# Mutations of a nanobody directed at a plant glutaredoxin domain

The target was a glutaredoxin domain-containing protein from Pentapetalae, a large group of flowering plants; the sequence used may represent only one domain of it. The binding site was mainly helical, with adjoining loops, and offered sulfur-containing and aliphatic side chains alongside polar ones.

Target sequence: MQVVKESSSMRMVGESRMESIYERVRLLVSGNAVVVFTMSGCCMCHVVKQLLFGLGVGPTIVELDRDVAGKEIHALLFQLAGDGQQQPVPAVFVGGKFLGGIETVMACHINGTLVPLLKQAGALWL

The binder was a 112-residue nanobody (VHH), numbered sequentially along its chain rather than by an antibody scheme.

Starting sequence: EVQLVESGGGLVQAGGSLRLSCVASGITYNIKFSAWYRQPPGNERDWVATIAYGLTFYADSVKGRFTVSRDNAKNTLYLQMNSLEPEDTATYYCWDDYNRIWGQGTLVTVSS

The two are predicted to dock like this:
């Protein structure tokens, strides 16, 4: 799993806009216990939000279709999702680390590992 | 070739019930995510309900009134709609996330 901060090549000339986008995403995901990148109207995004709410978690939500940098963030998330991923949203970060999309989140929920991850990140108090 | 065909729509009075069906044909064993959307006249498609890995999720506007379910043996997705209101009037579509396809839609009209 590739983390957003892992890139060692952020020094390329003429990349100031992408550096700004990367830094914005990095600060957001490191500064909030749970961040979910979404699109409005996405049914799987609704599922993730309702699942987290039902567990008592209030995630930071970024709706990419309503963000000025949404296209750039979308492209970054698509790279994190890896080969074969048709849709980069929902993209869920927990404790500053990319957890995954809907399939990973649901698998973690069903196998019982999601709540411990949320607790480790400080998203759940009890 | 995978196809989704909705049925069960029609005219019903407020307070009534309908059960929608969406039959998937072609392929697709192990469908993990299926959803219902609806498009009210003159509006965009709105999410209604999702069944994902055997768990169900609903839009706030339909919670407690609608129930989504799936019969894997028949490759059929259901939406049981109870306590229907005129605001539920829409064309209802099923969505298969794995194949990223829509059905053709079934019209539900709820009269006051």
């Amino acid at each position: 799993m590739q983390v957003v901060k892992e890139s060692s090549s952020m020094r390329m000339v003429g990349e100031s806009r992408m550096e700004s986008i990367y830094e914005r995403v990095r600060l957001l995901v490191s500064g909030n216990a749970v961040v979910v990148f979404t699109m409005s109207g996405c049914c799987m995004c609704h599922v993730v939000k309702q699942l987290l709410f039902g567990l008592g978690v209030g995630p930071t939500i970024v709706e990419l279709d309503r963000d000025v940098a949404g296209k750039e963030i979308h492209a970054l998330l698509f790279q994190l999702a890896g080969d074969g991923q048709q849709q980069p949203v929902p993209a869920v970060f927990v404790g500053g680390k990319f957890l995954g999309g809907i399939e990973t989140v649901m698998a973690c929920h069903i196998n019982g590992t999601l709540v411990p991850l949320l607790k480790q990140a400080g998203a759940l108090w009890l | 070739e995978v196809q989704l065909v909705e049925s069960g729509g029609g005219l019903v009075q407020a307070g009534g019930s309908l059960r929608l069906s969406c039959v998937a044909s072609g392929i697709t064993y192990n469908i993990k995510f299926s959803a219902w959307y609806r498009q009210p006249p003159g509006n965009e498609r709105d999410w209604v309900a999702t069944i994902a890995y055997g768990l169900t999720f609903y839009a706030d506007s339909v919670k407690g009134r609608f129930t989504v379910s799936r019969d894997n043996a028949k490759n059929t997705l259901y939406l049981q709609m109870n306590s229907l209101e005129p605001e539920d009037t829409a064309t209802y579509y099923c969505w298969d996330d794995y194949n990223r396809i829509w059905g053709q839609g079934t019209l539900v009209t709820v009269s006051s």

All structures and binding outcomes were predicted computationally, and none was measured.

In the starting complex, binder Ala35, Tyr37 and Trp47 surrounded target Cys43, with Tyr37 hydrogen-bonded to the backbone of target Gly41 and Cys43. Binder Phe33 and Asp97 met target Met44, CDR2 covered target Val47, Gln50, Met106 and Ile110, and binder Lys32 formed a salt bridge with target Glu103. Each trial was compared with its parent, the best design up to that point.

## Trial 1: F33N/D97H

F33N in CDR1, combined with D97H in CDR3, gave a predicted gain. Phe33 had contacted target Met44 and Ile102, whereas the smaller, polar asparagine reached only Met44. His97 lay against Met44 as the aspartate had, and binder Phe57 lost contact with target Met106. These contacts did not explain the gain, and neither mutation could yet be credited. The double mutant became the parent.

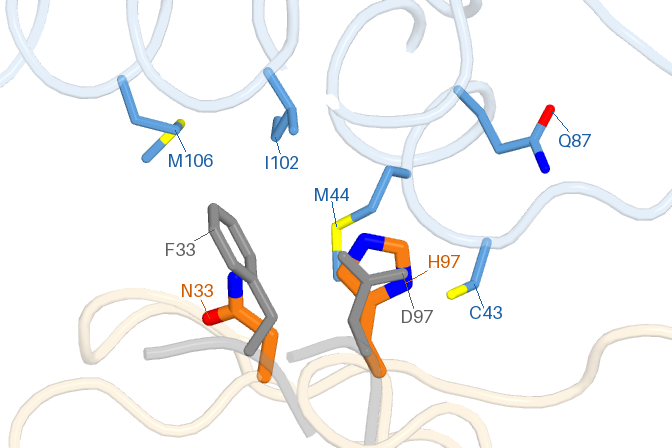
F33N/D97H near target Cys43, Met44, Gln87, Ile102 and Met106, with old side chains in gray, new ones in orange and target residues in blue. Each close-up shows one of several predicted models, with close polar atoms joined by dashes; a bond that most other predictions lack is treated as absent in the text.

## Trial 2: N33W

The N33W variant ranked far lower. Asn33 had rested against target Met44, but with tryptophan there the complex could not be modelled reliably. A broad, rigid indole may have been hard to accommodate beside the methionine. Asparagine was retained.

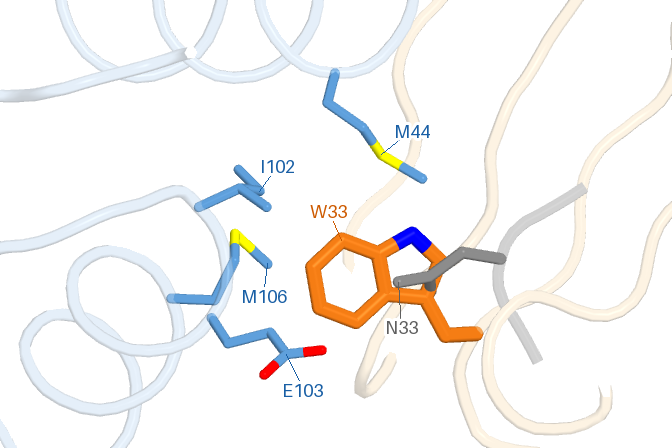
N33W with target Met44, Ile102, Glu103 and Met106.

## Trial 3: A35M/R100H

Pairing A35M in CDR1 with R100H in CDR3 caused a large predicted loss and left the binding mode uncertain. In the parent, Ala35 sat against target Cys43, while Arg100 only grazed the target loop at Gln86 and Gln87. Crowding of Cys43 by the longer methionine was plausible, although the mutations were not separated. Both were discarded.

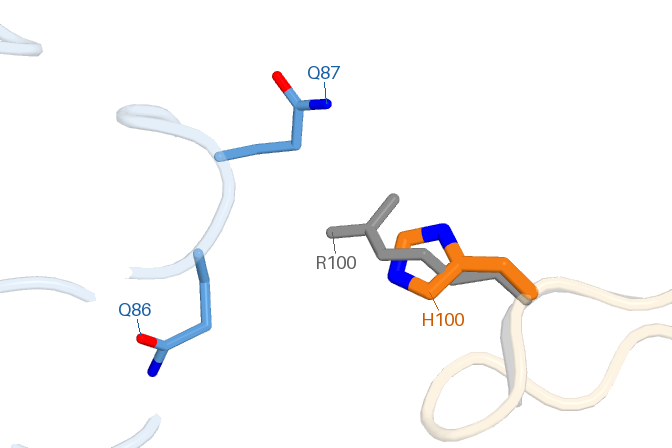
R100H near target Gln86 and Gln87, with the variant laid onto the earlier design's pose.

## Trial 4: R100Y

R100Y left predicted affinity essentially unchanged. The tyrosine lay against target Gln86 and Gln87, which the arginine had scarcely reached. Closer contact with this polar loop apparently added little, and the parent was kept.

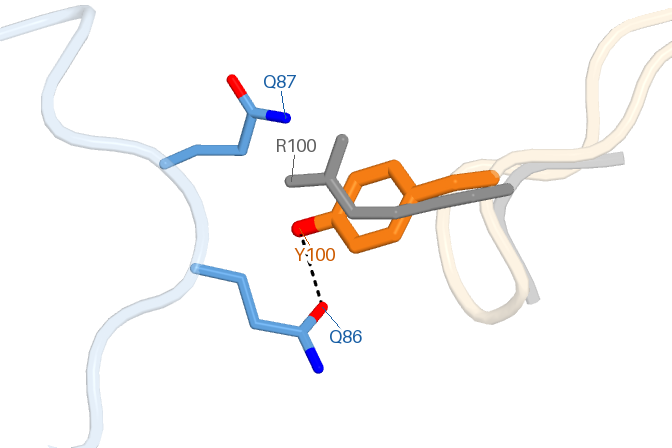
R100Y beside target Gln86 and Gln87.

## Trial 5: Y53K

With Y53K in CDR2, the binder was predicted to bind more weakly. Tyr53 had contacted target Met106; the lysine kept this contact, reached Ile110 and formed a salt bridge with Glu103. Elsewhere, binder Asn33 gained a hydrogen bond to target Glu103, and binder Thr50 and His97 reached target Met44 and Gln87, respectively.

The added contacts did not account for a loss. An aromatic ring may cover the methionine better than a flexible charged chain, and exposed salt bridges often return little once desolvation is paid for. Tyr53 stayed.

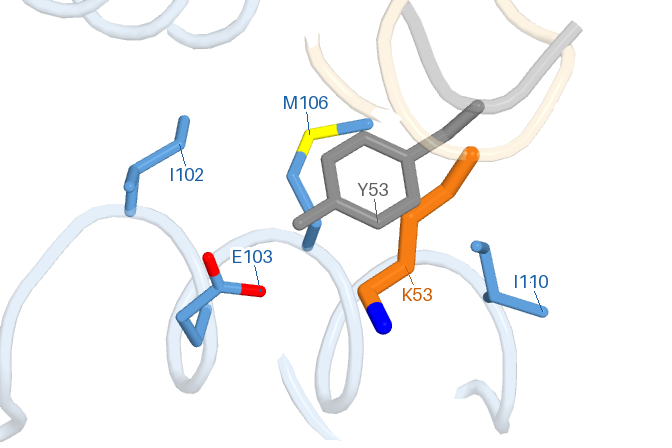
Y53K with target Ile102, Glu103, Met106 and Ile110.

## Trial 6: F57W

The CDR2 mutation F57W ranked level with the parent. Tryptophan preserved the contacts of Phe57 with target Val47 and Gln50 and extended to Met106. Binder Trp47 and Arg100 also gained contacts with target Gln50 and Gln87, respectively. The position seemed to have room for a larger ring without benefiting from it, and the mutation was not adopted.

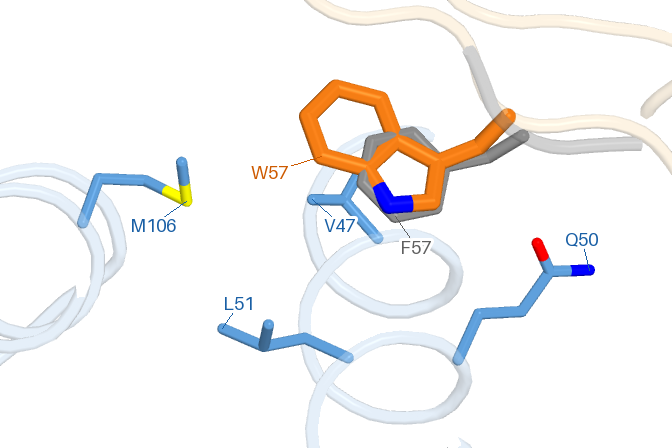
F57W with target Val47, Gln50, Leu51 and Met106.

## Trial 7: H97D

H97D, which restored the starting residue, was superior by the score. Histidine and aspartate both contacted target Met44, so the contacts offered no reason for the preference. The variant became the parent.

It differed from the start only by F33N, which clarified the first trial: asparagine was favorable by itself, and the pair had improved despite the histidine.

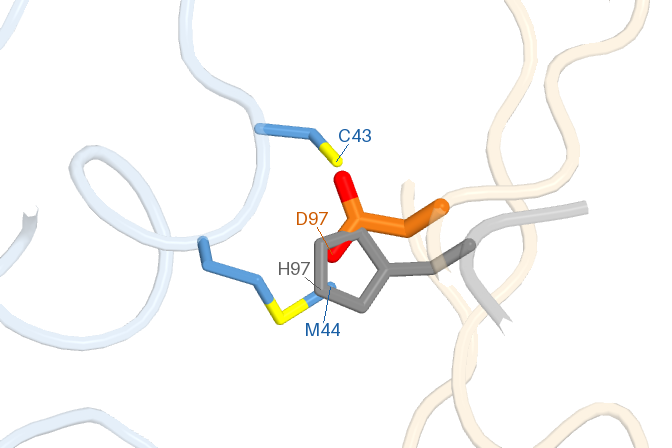
H97D beside target Cys43 and Met44.

## Trial 8: F57R

Predicted affinity was far lower with F57R, and no dependable complex was obtained. The phenyl ring had covered target Val47 and Gln50. Placing a charged guanidinium against the valine would probably cost hydration without supplying a partner for the charge. Phe57 was retained.

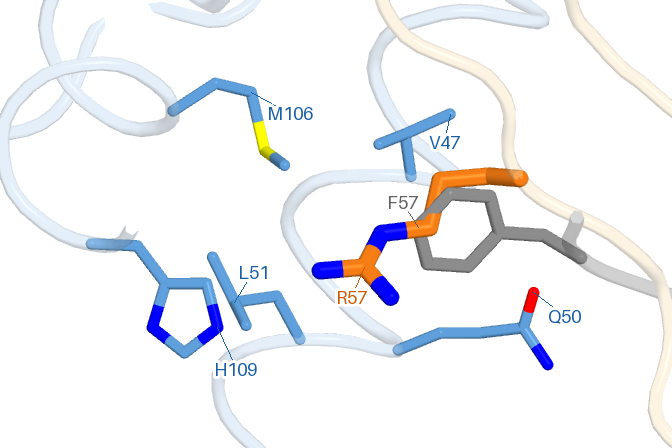
F57R with target Val47, Gln50, Leu51, Met106 and His109.

## Trial 9: N33S/F57L

The double mutant N33S/F57L was markedly inferior by the score, and its placement on the target was unresolved. It shrank both the side chain facing target Met44 and the one covering target Val47 and Gln50. Thinner packing at both places may have been responsible, but their shares could not be assigned from this trial. Neither mutation was kept.

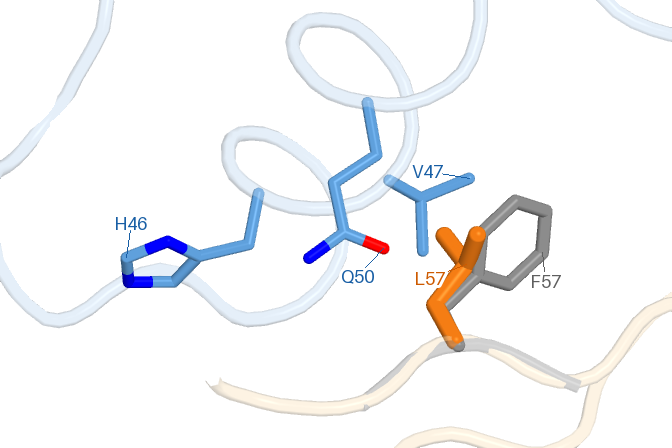
F57L near target His46, Val47 and Gln50, with the variant laid onto the earlier design's pose.

## Trial 10: Y58A

Y58A in CDR2 made no appreciable difference to the ranking. Residue 58 hydrogen-bonded to target Gln50 through its own backbone, and alanine did so just as tyrosine had. The ring therefore appeared dispensable at the interface. The parent was unchanged.

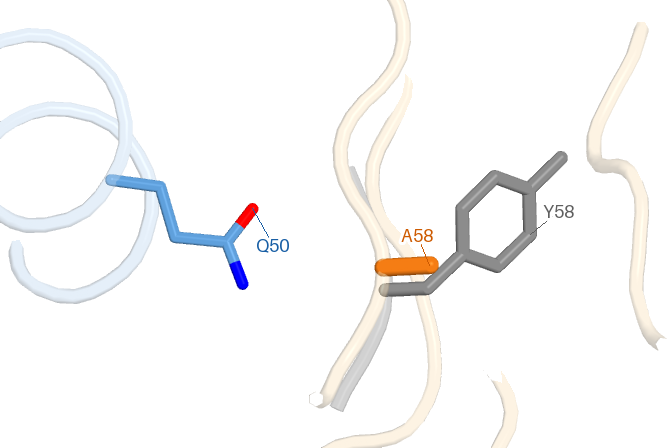
Y58A beside target Gln50.

## Trial 11: F57L

On its own, F57L produced a predicted loss. Leucine kept the contacts with target Val47 and Gln50 and added His46. However, binder Thr50 lost contact with target Val47, and the backbone hydrogen bond from binder Tyr58 to target Gln50 disappeared. A flat ring may seat CDR2 better than a branched aliphatic group, and Phe57 remained.

The loss was smaller than for N33S/F57L, suggesting that serine had added to the penalty in that pair.

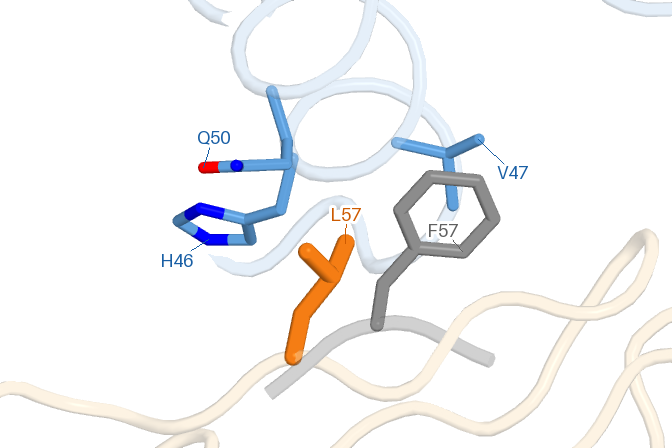
F57L with target His46, Val47 and Gln50.

## Trial 12: F57K

The F57K variant was predicted to bind much more weakly and could not be positioned with confidence. Like arginine, lysine replaced the ring over target Val47 and Gln50 with a flexible cation, and was rejected. The series suggested that this patch favored an aromatic group, accepted an aliphatic one at a cost and tolerated positive charge poorly.

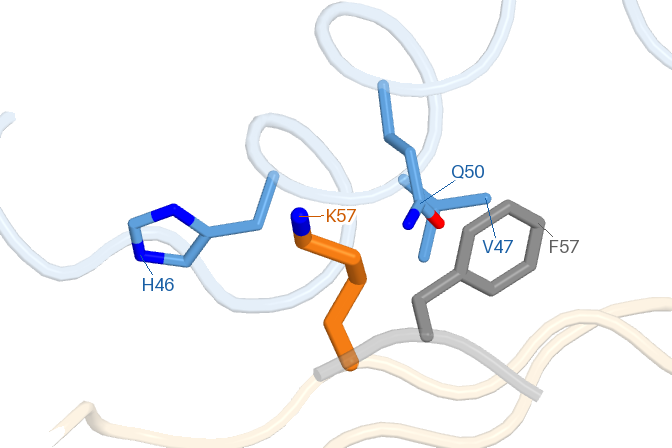
F57K with target His46, Val47 and Gln50.

## Trial 13: A59I/R100H

A59I in CDR2 together with R100H in CDR3 gave neither a predicted gain nor a loss. Isoleucine, like alanine, only brushed target Gln50. His100 kept the arginine's contact with target Gln87 and added a hydrogen bond to it. The pair was not carried forward.

The tolerance of His100 here pointed to A35M as the likelier cause of the loss in trial 3, although the parents and accompanying mutations differed.

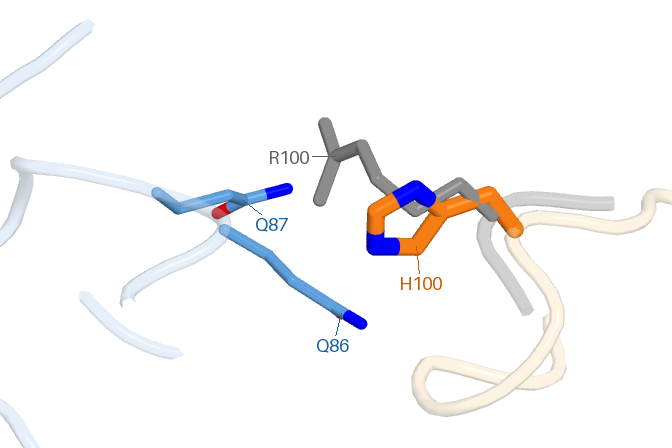
R100H beside target Gln86 and Gln87.

## Trial 14: Y53K

Repeated in the parent carrying Asp97, Y53K ranked far lower. Here Tyr53 had lain across target Ile102, Glu103 and Met106, whereas lysine made only the salt bridge to Glu103. Binder Phe57 gained contact with target Met106. The ion pair again failed to substitute for the ring, and the loss of nonpolar contact at position 53 may explain the larger penalty this time. Tyrosine was kept.

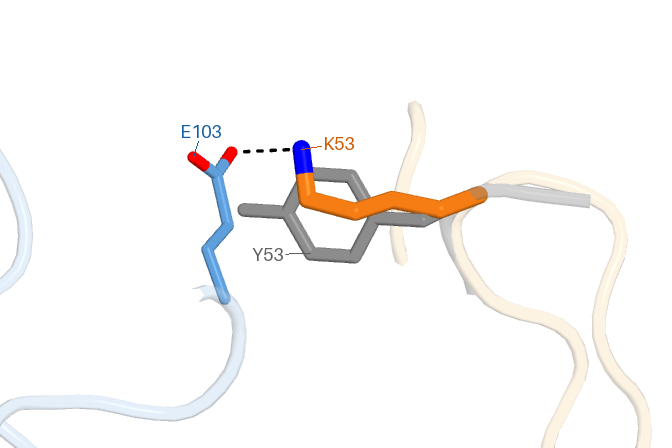
Y53K near target Glu103, with the old binder laid onto the new pose.

## Trial 15: Y58S

Y58S was comparable to the parent by the score and was not adopted. The backbone hydrogen bond to target Gln50 persisted with serine, as it had with alanine, consistent with an interaction largely indifferent to the side chain.

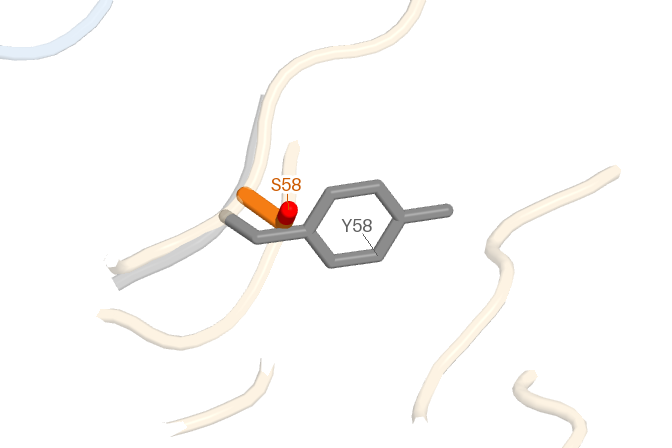
Y58S, with no target residue close enough to be drawn.

## Trial 16: N33W

A second test of N33W, now alongside Asp97, gave a large predicted loss. Exchanging the asparagine at target Met44 for an indole once more yielded no trustworthy structure. The penalty thus held with either residue at position 97, and Asn33 stayed.

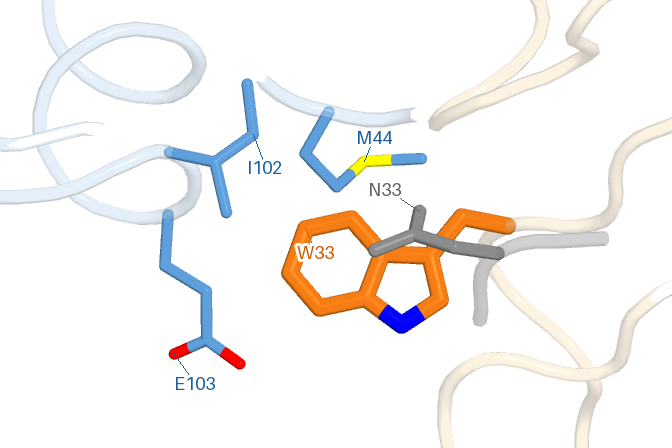
N33W with target Met44, Ile102 and Glu103.

## Trial 17: N33D

Predicted affinity was lower for N33D. Aspartate contacted target Met44 as asparagine had, and binder Lys63 gained a hydrogen bond to target Gln50. Because the two side chains are nearly identical in shape, charge was the likely cause: a carboxylate may be poorly suited beside a methionine and in the vicinity of target Glu103. The mutation was dropped.

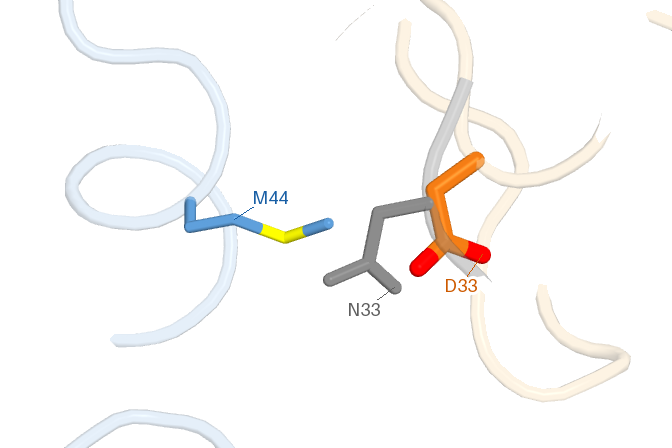
N33D beside target Met44.

## Trial 18: T50M

T50M in CDR2 was far inferior by the score. Threonine had contacted target Val47, and methionine reached Cys43 and Met44 as well. At the same time, binder Ala35 lost contact with target Cys43, and binder Ala52 with target Met44. The longer chain probably acted as a wedge, holding its small neighbors away from the helix. Thr50 was retained.

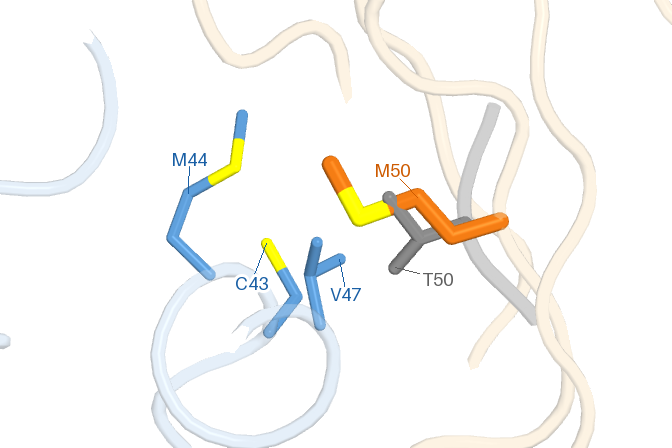
T50M with target Cys43, Met44 and Val47.

## Trial 19: N33R

The N33R variant was predicted to bind more tightly and replaced the parent. Arginine kept the contact with target Met44 and reached Ile102, as the original phenylalanine had. Its flexible aliphatic stem may fit these residues without the rigid bulk of an aromatic ring. Positive charge might also suit the neighborhood of target Glu103, although Arg33 made no salt bridge in the model.

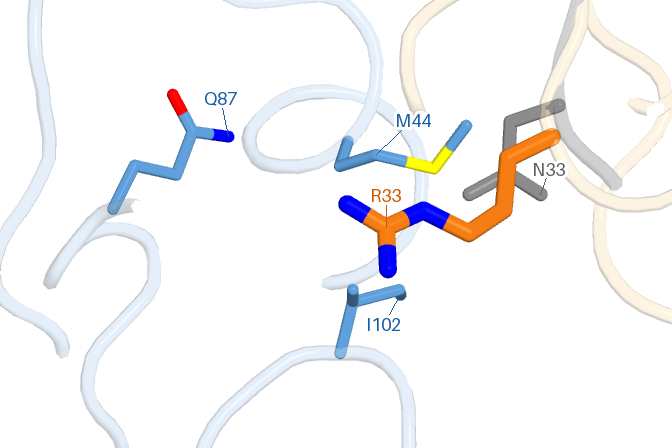
N33R with target Met44, Gln87 and Ile102.

## Final design

The best design was that of trial 19. It ranked far higher than the start, had a confidently predicted interface and carried a single net mutation, F33R.

Final sequence: EVQLVESGGGLVQAGGSLRLSCVASGITYNIKRSAWYRQPPGNERDWVATIAYGLTFYADSVKGRFTVSRDNAKNTLYLQMNSLEPEDTATYYCWDDYNRIWGQGTLVTVSS

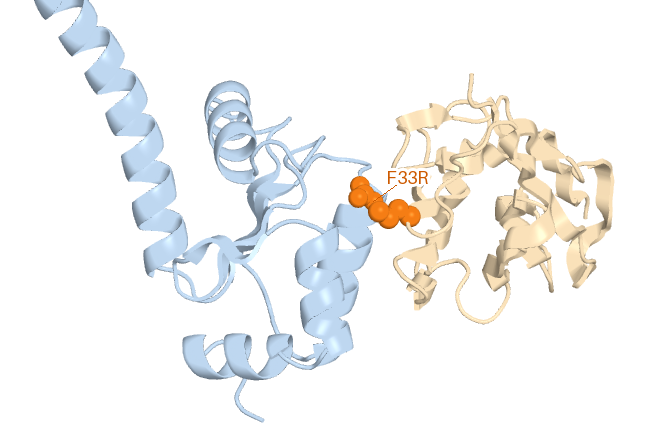
The final complex, with the target in pale blue, the binder in pale orange and the side chain that differs from the start as orange spheres.

## What the predictions favored at this site

The modelled interface centered on the target helix bearing Cys43, Met44 and Val47. Framework residues Tyr37 and Trp47 of the binder met this helix, with Tyr37 also hydrogen-bonding to the target backbone, and binder Leu55 covered target Met106; none of these was varied. Close to the helix, the predictions favored small side chains: threonine at binder position 50 and probably alanine at 35, with methionine best avoided at both.

At binder position 33, facing target Met44 and Ile102, arginine was preferred, followed by asparagine; phenylalanine, aspartate and especially tryptophan ranked lower. Aspartate was favored over histidine at 97. Aromatic residues were favored at 53, over target Glu103 and Met106, and at 57, over target Val47. Lysine at either position, and arginine or leucine at 57, brought predicted losses.

Binder position 58 contributed through its backbone, and the peripheral positions 59 and 100 appeared tolerant. Overall, the predictions favored a close fit to the central helix and aromatic cover of the nonpolar surface, while an extra salt bridge or peripheral hydrogen bond was not enough to improve a design.